Designing a nanobody against a Strongyloides proteasome beta subunit

The target is proteasome subunit beta from Strongyloides: MDEYKRTTTPTCTGTSVFATVYDGGVAICSDRKVSMYKMSRFRGVTRQYQLNKYCVVAFSGDFADFQWLQNILQQEEMRLRLTNPKFYMTPKAVHSYLSDLLYYRRSQLNPIWTQLLVGGMQPIDNDFSTMEPYIGVITPKGVSYTAKSVATGMGAMLLNQLMETDVRAKDYKLSEDEAKKLLTKLIELSIYHDCEADNCFDISTIDTTNGVKRSNPMKILGNWDLATYNNDYQ

The starting nanobody, numbered sequentially along its chain like the target: EVQLVESGGGQVETGGSLRLSCQASGSSGILFFMAWFRQRPGKEREFVATIRIASGETTYGSSVKGRFTISRDNAKSTVYLQMNSLKPEDTAVYYCYAHEFLADSWGQGTQVTVSS

A model of the two together, with the target as the first chain:
């Protein structure tokens, strides 16, 4: 069976990534672990790549494919800037580029096995004084879409539960701090439900004034410490 | 790399129209977008218009928006620039540009001259 020959090669993978827009920005959260065969392979590894002042790319799935994509995106930004200063890698431009690339690779029966999340502030009519929050997703199967909140992989069910009550009712009018708390809660829940998740994580926020801001790595206690953490979190 | 051949340049009076063509051939990879640039006498090359090949999405330089239209032929790797309401300041050599995966290609250019 050709499937066995192609799928027996070990891969290192990252699990769910969570993102939401908030009032004036985008927040993105992911743990710092890459697994092989459902075992921890690397810890302390960021799964978010800052491409430029207003754009972050994060991944779920194959780590080696993402490392290759990081290199490709860096080269692409350089080439565009050298060609014309007005050719700028906005979040929408990055989303389109990755969508075309992943679609091409799938059409060649050589897919890139990573789900990508592009988050940042998108200029309106190329006016960097007027920007809007942007979240775009690209799947290995070539599905490309935008959203106000998204989770990759198994995290989608957790996201839908939390977003139903608080965020959608407020039409995503969260403060930056409220968005960070929401994403931290999602990481807490993912540790409980996903054996590949980790308790060390990063949060990036992107807004017009500051561009990309990265937190220091943060840590959540394990499942048996979750009750203690929840008391502190309140 | 793709090979680019421009055509359709020439001389026209102010207010007139011209249509430039750029045929792309020899591509072996992804062609993300094609574009037109121009270089006016004594000036640096400047952006005119782009079209993304997969989506058909277009963008324009501010000096040509509303007067120029970039389009493509679905059956061919050919991109057009329809230039209407031409002004003397549109006089330039017009270059076709192709943006491929990790490769850039430029045409040789075609002269457009707009007389008063």
């Amino acid at each position: 069976m050709d499937e066995y020959k192609r799928t027996t090669t070990p891969t290192c993978t990252g699990t769910s990534v969570f993102a939401t827009v908030y009032d004036g920005g985008v927040a993105i959260c992911s743990d710092r672990k890459v697994s092989m065969y459902k075992m921890s392979r690397f810890r302390g590894v960021t799964r978010q790549y800052q491409l430029n002042k207003y754009c972050v790319v994060a991944f779920s799935g194959d780590f080696a494919d993402f490392q290759w994509l990081q290199n490709i995106l860096q080269q692409e930004e350089m080439r565009l800037r050298l060609t014309n200063p007005k050719f700028y890698m906005t979040p929408k431009a990055v989303h389109s580029y990755l969508s075309d690339l992943l679609y091409y690779r799938r059409s060649q029966l050589n897919p890139i096995w990573t789900q990508l999340l592009v988050g940042g502030m998108q200029p309106i009519d190329n006016d960097f004084s007027t920007m809007e929050p942007y979240i775009g997703v690209i799947t290995p199967k070539g599905v490309s879409y935008t959203a106000k909140s998204v989770a990759t992989g198994m995290g989608a069910m957790l996201l839908n539960q939390l977003m139903e009550t608080d965020v959608r009712a407020k039409d995503y009018k969260l403060s930056e701090d409220e968005a960070k708390k929401l994403l931290t809660k999602l990481i807490e829940l993912s540790i409980y439900h996903d054996c590949e998740a980790d308790n060390c994580f990063d949060i990036s926020t992107i807004d017009t004034t500051n561009g990309v801001k990265r937190s220091n790595p943060m840590k959540i206690l394990g499942n048996w410490d979750l009750a203690t953490y929840n008391n502190d979190y309140q | 790399e793709v090979q680019l051949v421009e055509s359709g340049g020439g001389q026209v009076e102010t207010g007139g129209s011209l249509r430039l063509s750029c045929q792309a051939s020899g591509s072996s990879g992804i062609l993300f977008f094609m574009a037109w640039f121009r270089q006016r006498p004594g000036k640096e090359r400047e952006f005119v218009a782009t079209i993304r090949i997969a989506s058909g999405e277009t963008t324009y330089g501010s000096s040509v928006k509303g007067r120029f239209t970039i389009s493509r032929d679905n059956a061919k790797s050919t991109v057009y620039l329809q230039m209407n309401s031409l002004k003397p300041e549109d006089t330039a050599v017009y270059y076709c540009y192709a943006h491929e995966f990790l490769a850039d290609s430029w045409g040789q250019g075609t002269q457009v001259t707009v007389s008063s």

All structures and binding outcomes here are computed predictions, not measurements.

What does H99M do in the binder's CDR3 loop? It comes out far behind the starting design in the prediction. The histidine hydrogen-bonds to target Glu76 and rests against Arg79 and Leu80, whereas methionine yields no reliable binding pose. A long, nonpolar side chain may be a poor match for the two charged neighbors.

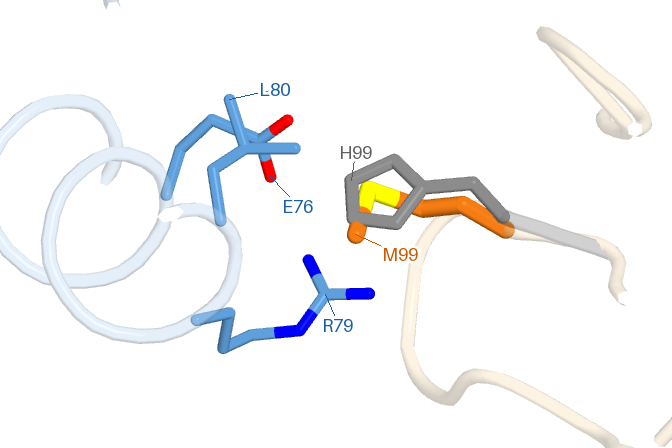
H99M overlaid on the earlier pose near Glu76, Arg79 and Leu80, with the old side chain gray, the new one orange and target residues blue. Dashes in these pictures mark polar contacts in a single prediction; the text counts only contacts that most of the models share.

How do I30W and F32Y fare together in CDR1? The pair is computed to be strongly unfavorable. Binder Ile30 lies against target Leu101 and Tyr104, and binder Phe32 against target Tyr97 and Asp100. With both enlarged, the candidate cannot be placed with confidence, perhaps because of crowding.

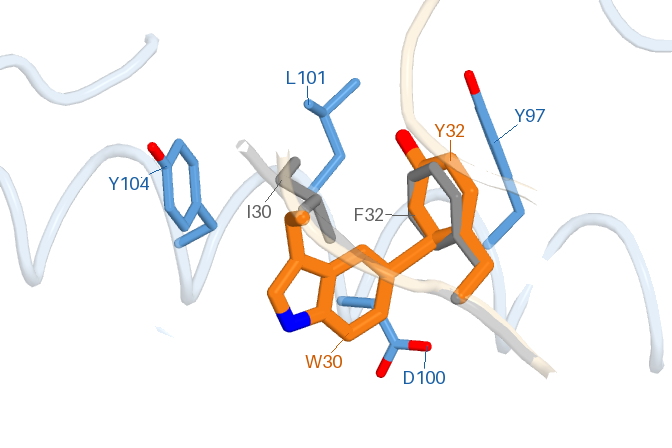
I30W and F32Y overlaid on the earlier pose, with target Tyr97, Asp100, Leu101 and Tyr104.

What about L102Q in CDR3? This candidate comes out ahead and becomes the current lead. Leucine sits against target Ile72 and Gln75, while glutamine only grazes those two and Arg79. A polar amide may suit this partly polar spot, though such light contacts do not explain the gain.

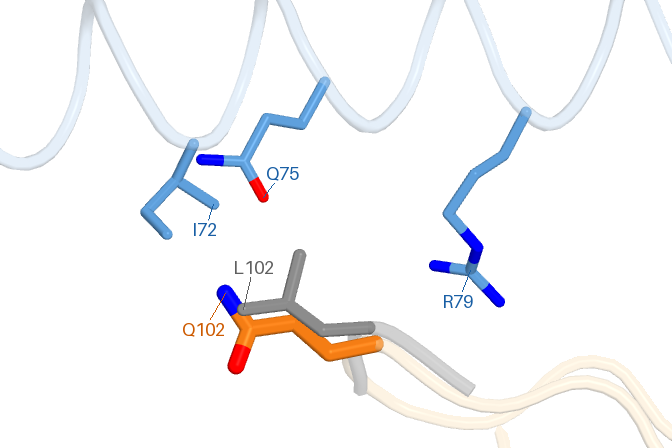
L102Q beside target Ile72, Gln75 and Arg79.

With Gln102 kept, what comes of F32L in CDR1 plus Y97S in CDR3? The prediction puts them far behind. Binder Phe32 meets target Tyr97 and Asp100, and the binder's own Tyr97 meets target Thr83. Without the two rings no dependable pose emerges, and either loss could be responsible.

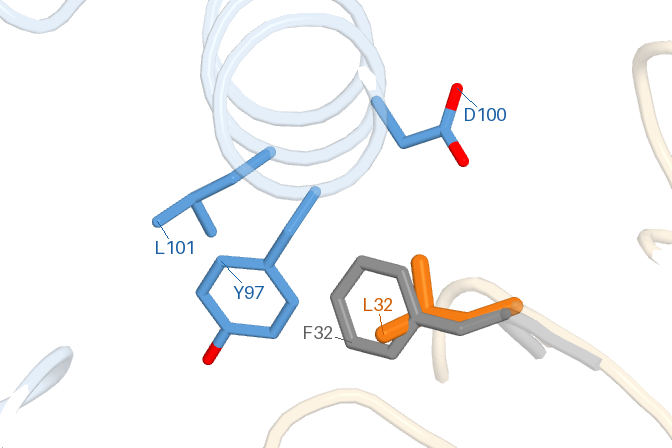
F32L overlaid on the earlier pose, with target Tyr97, Asp100 and Leu101.

How does CDR2 respond to R52P? The swap is computed to be very unfavorable. Arginine lies against target Ser96 in the current lead, and proline leaves the binding pose uncertain. Proline both removes a positive charge and restricts the backbone, which may distort the loop.

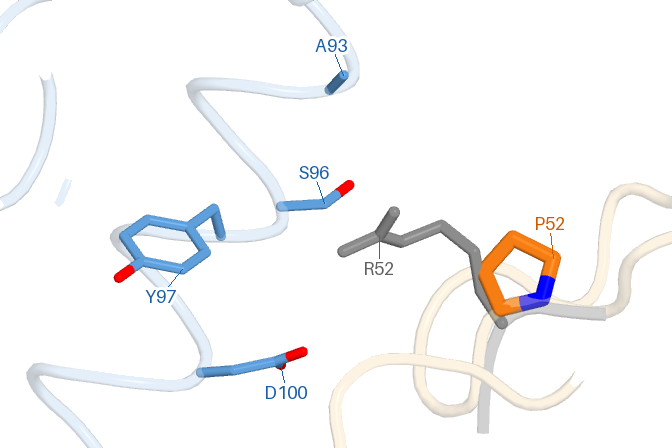
R52P overlaid on the earlier pose, with target Ala93, Ser96, Tyr97 and Asp100.

What if F32I in CDR1 joins F101L in CDR3? The candidate lands far behind the current lead. Binder Phe101 nestles against target Trp68, Ile72 and Leu101, while binder Phe32 covers target Tyr97 and Asp100. Both replacements are hydrophobic yet give no convincing pose, suggesting that ring size or shape matters at one or both sites.

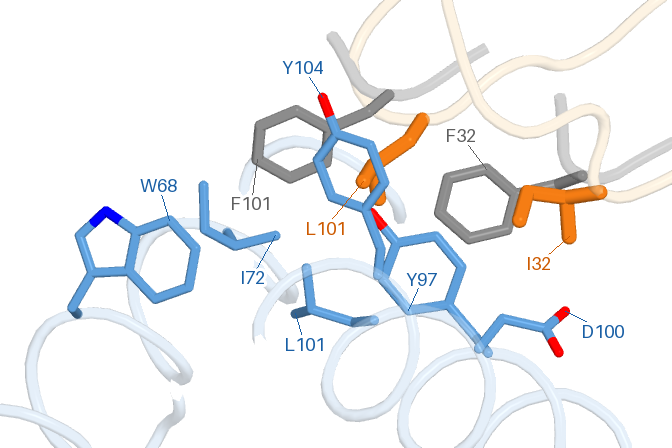
F101L and F32I among target Trp68, Ile72, Tyr97, Asp100, Leu101 and Tyr104.

Where does A54R in CDR2 land? It comes out ahead in the prediction and joins L102Q in the current lead. Alanine scarcely reaches target Asp100. Arginine lies against that residue and forms a salt bridge with it, hydrogen-bonds to target Ser99 and leans on target Tyr103. Its length and positive charge probably let it use a surface that a methyl group cannot.

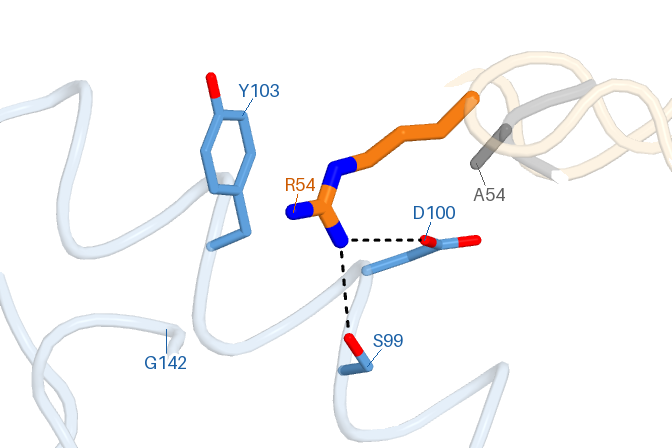
A54R with target Ser99, Asp100, Tyr103 and Gly142.

What happens when F32I is paired with H99E? The combination is computed to be heavily unfavorable. No trustworthy pose replaces the one in which Phe32 meets target Tyr97 and Asp100 and His99 bonds to target Glu76. The new glutamate might repel Glu76, but its effect cannot be separated from the loss of the CDR1 ring.

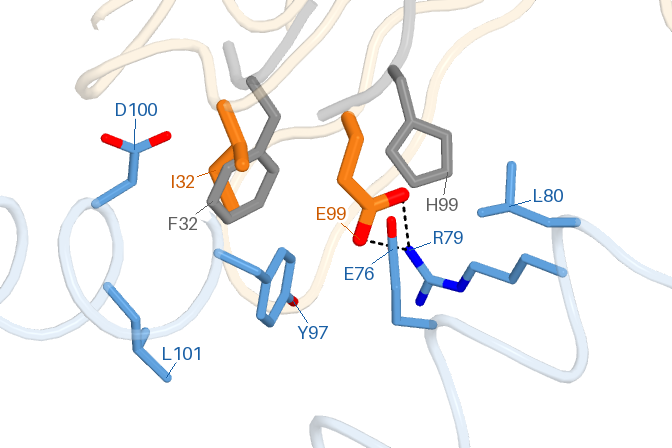
H99E and F32I with target Glu76, Arg79, Leu80, Tyr97, Asp100 and Leu101.

How does F101I do as a single swap? It falls behind in the prediction. Isoleucine makes a backbone hydrogen bond to target Arg79 but gives up the ring's contacts with Trp68, Ile72 and Leu101. Next door, binder Gln102 loses a hydrogen bond that it makes to target Gln75 in the current lead. The shorter, branched side chain seems unable to fill the hydrophobic patch.

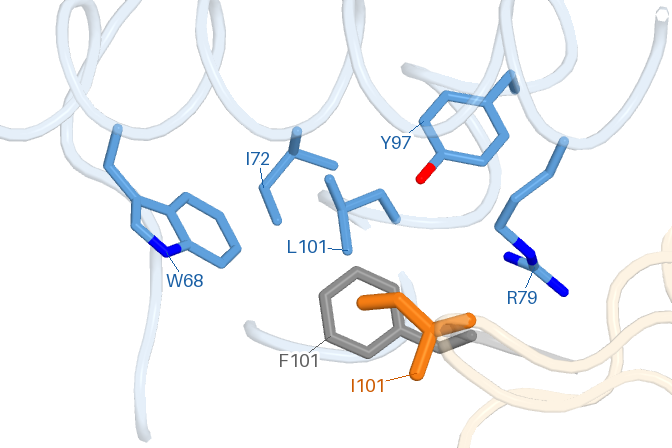
F101I with target Trp68, Ile72, Arg79, Tyr97 and Leu101.

What is the effect of G29E in CDR1? The candidate comes out about level, so the current lead stays. Glycine only brushes target Tyr104, and glutamate gains a backbone hydrogen bond to target Gln108. Meanwhile, contact with target Leu101 passes from binder Ile30 to Phe32, a reshuffle with no evident net benefit.

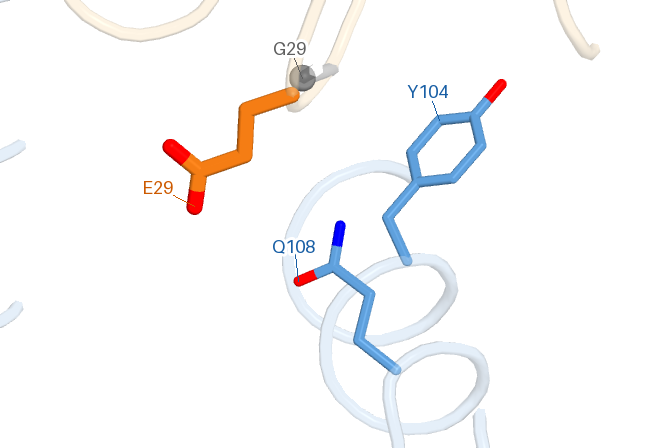
G29E near target Tyr104 and Gln108.

And D104L, toward the end of CDR3? This swap is computed to be sharply unfavorable. Aspartate forms a salt bridge with target Arg79, while leucine finds no lasting partner. Binder Phe33 also loses target Leu80 and Phe87, and framework Phe37 loses target Asn84, so the charge pair may hold a wider stretch of the interface in place.

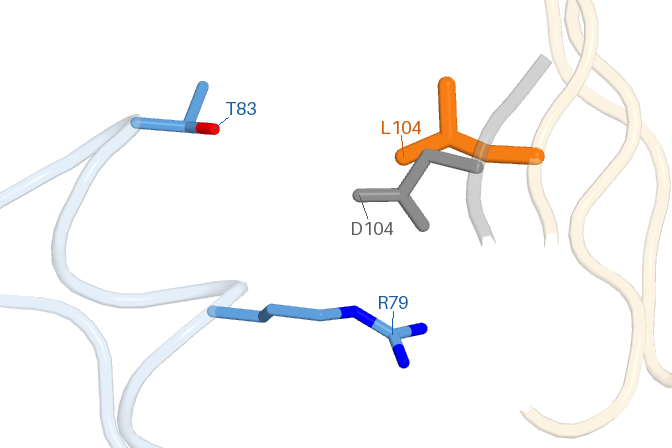
D104L beside target Arg79 and Thr83.

What do two new aromatics, G29W and R52Y, bring? They leave the candidate far behind in the prediction. Tryptophan settles against target Tyr104, which glycine hardly reaches. Tyrosine, however, trades arginine's contact with target Ser96 and salt bridge to Asp100 for glancing touches on Tyr88 and Ala93, and binder Thr50 loses target Phe87. The missing salt bridge is a plausible cause, though neither swap is tested alone.

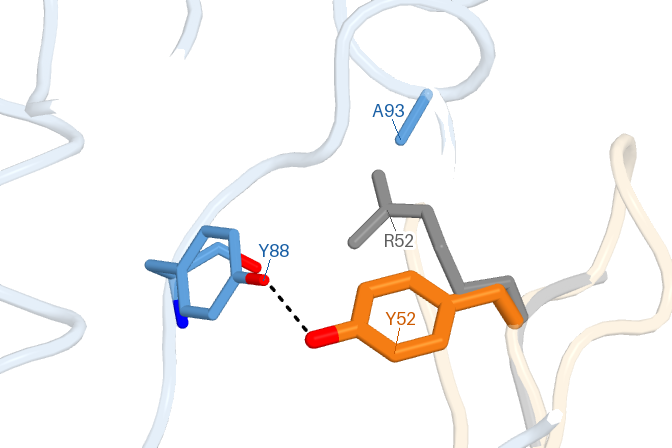
R52Y near target Tyr88 and Ala93, with the old binder overlaid on the new pose.

How does F32N in CDR1 combine with E100G in CDR3? The pair is computed to be unfavorable. Asparagine keeps target Tyr97 but loses Asp100, while glycine preserves glutamate's backbone hydrogen bond to target Arg79. Binder Phe101 shifts from target Trp68 and Ile72 to Tyr97 and Asp100, and binder Ile30 loses target Leu101. A vacated ring site or a more flexible loop could each permit that drift.

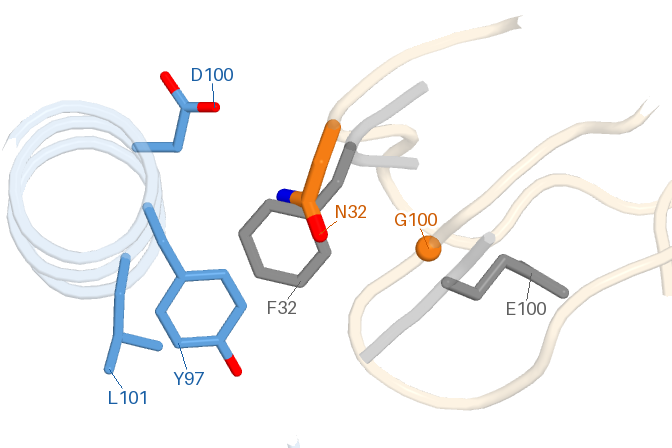
F32N and E100G with target Tyr97, Asp100 and Leu101.

What about two serines, G29S and H99S? This candidate comes out ahead, and both swaps enter the current lead. Like glycine, Ser29 only skims target Tyr104. Binder Ser99 exchanges histidine's contacts, including the bond to target Glu76, for a hydrogen bond to Arg79. Elsewhere, binder Tyr97 gains target Phe87, binder Phe32 takes over target Leu101 from Ile30, and Ile30 replaces Arg54 in pressing on target Asp100, though the salt bridge remains. A small, neutral, polar residue may suit position 99 better than methionine or glutamate, but the gain belongs to the pair.

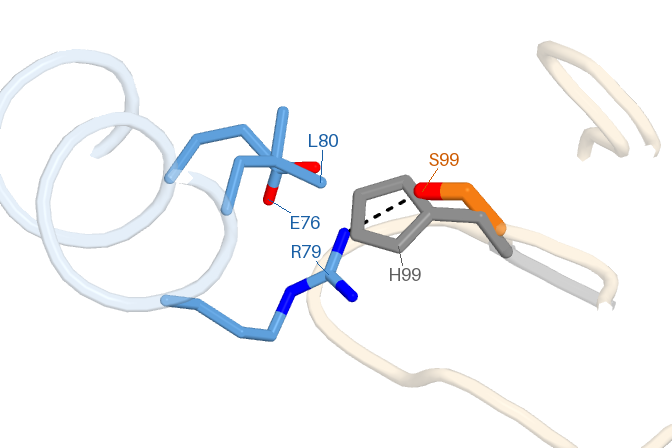
H99S beside target Glu76, Arg79 and Leu80.

How do I30Y in CDR1 and R54N in CDR2 fare? They come out far behind in the prediction. Binder Ile30 rests on target Asp100 and Tyr104, and Arg54 engages target Ser99, Asp100 and Tyr103. After the swaps there is no reliable pose, possibly because of added bulk, lost charge or both.

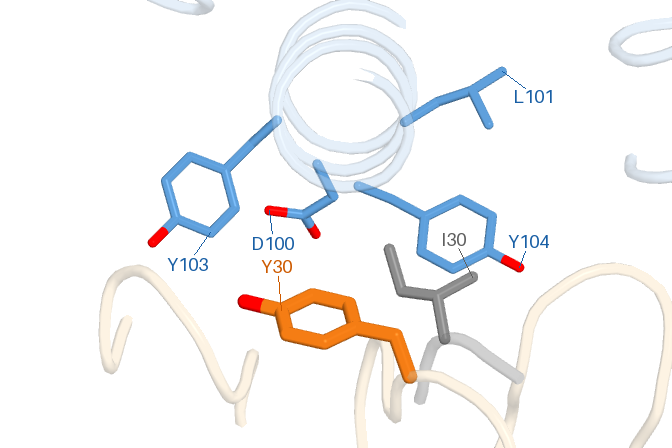
I30Y with target Asp100, Leu101, Tyr103 and Tyr104.

The best design overall carries G29S, A54R, H99S and L102Q. It comes out far ahead of the start, with a confidently predicted interface.

Its sequence is: EVQLVESGGGQVETGGSLRLSCQASGSSSILFFMAWFRQRPGKEREFVATIRIRSGETTYGSSVKGRFTISRDNAKSTVYLQMNSLKPEDTAVYYCYASEFQADSWGQGTQVTVSS

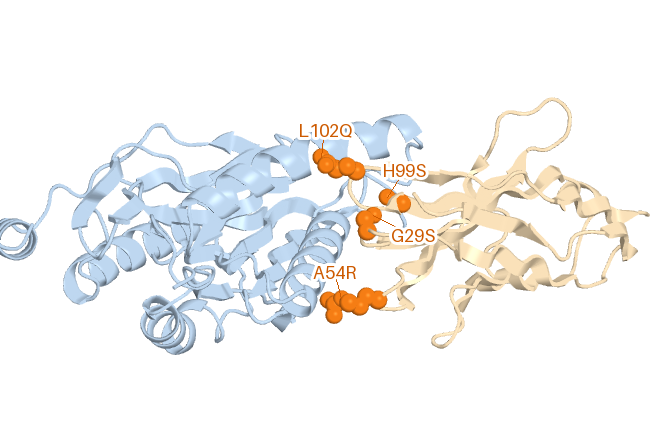
The final complex, with the target pale blue, the binder pale orange and side chains that differ from the start as orange spheres.

Against this target, the predictions favor aromatic rings on the hydrophobic patches. Binder Phe101 covers target Trp68, Ile72 and Leu101, and binder Phe32 lies on target Tyr97 and Leu101. Binder Phe33, Phe37, Phe47 and Tyr97 gather around target Phe87, although the three phenylalanines are never varied.

They also favor matching the target's charges. Target Asp100 takes salt bridges from binder Arg52 and Arg54, and target Lys92 pairs with binder Glu57. Target Arg79 pairs with binder Asp104 and hydrogen-bonds to the CDR3 backbone. Nearby, neutral polar residues do well: glutamine at binder position 102 and, alongside G29S, serine at 99.

The predictions argue against methionine at binder position 99, isoleucine at 101, proline at 52 and leucine in place of Asp104. Replacing Phe32 or putting a large aromatic at 30 also looks unfavorable, though that evidence comes only from paired swaps.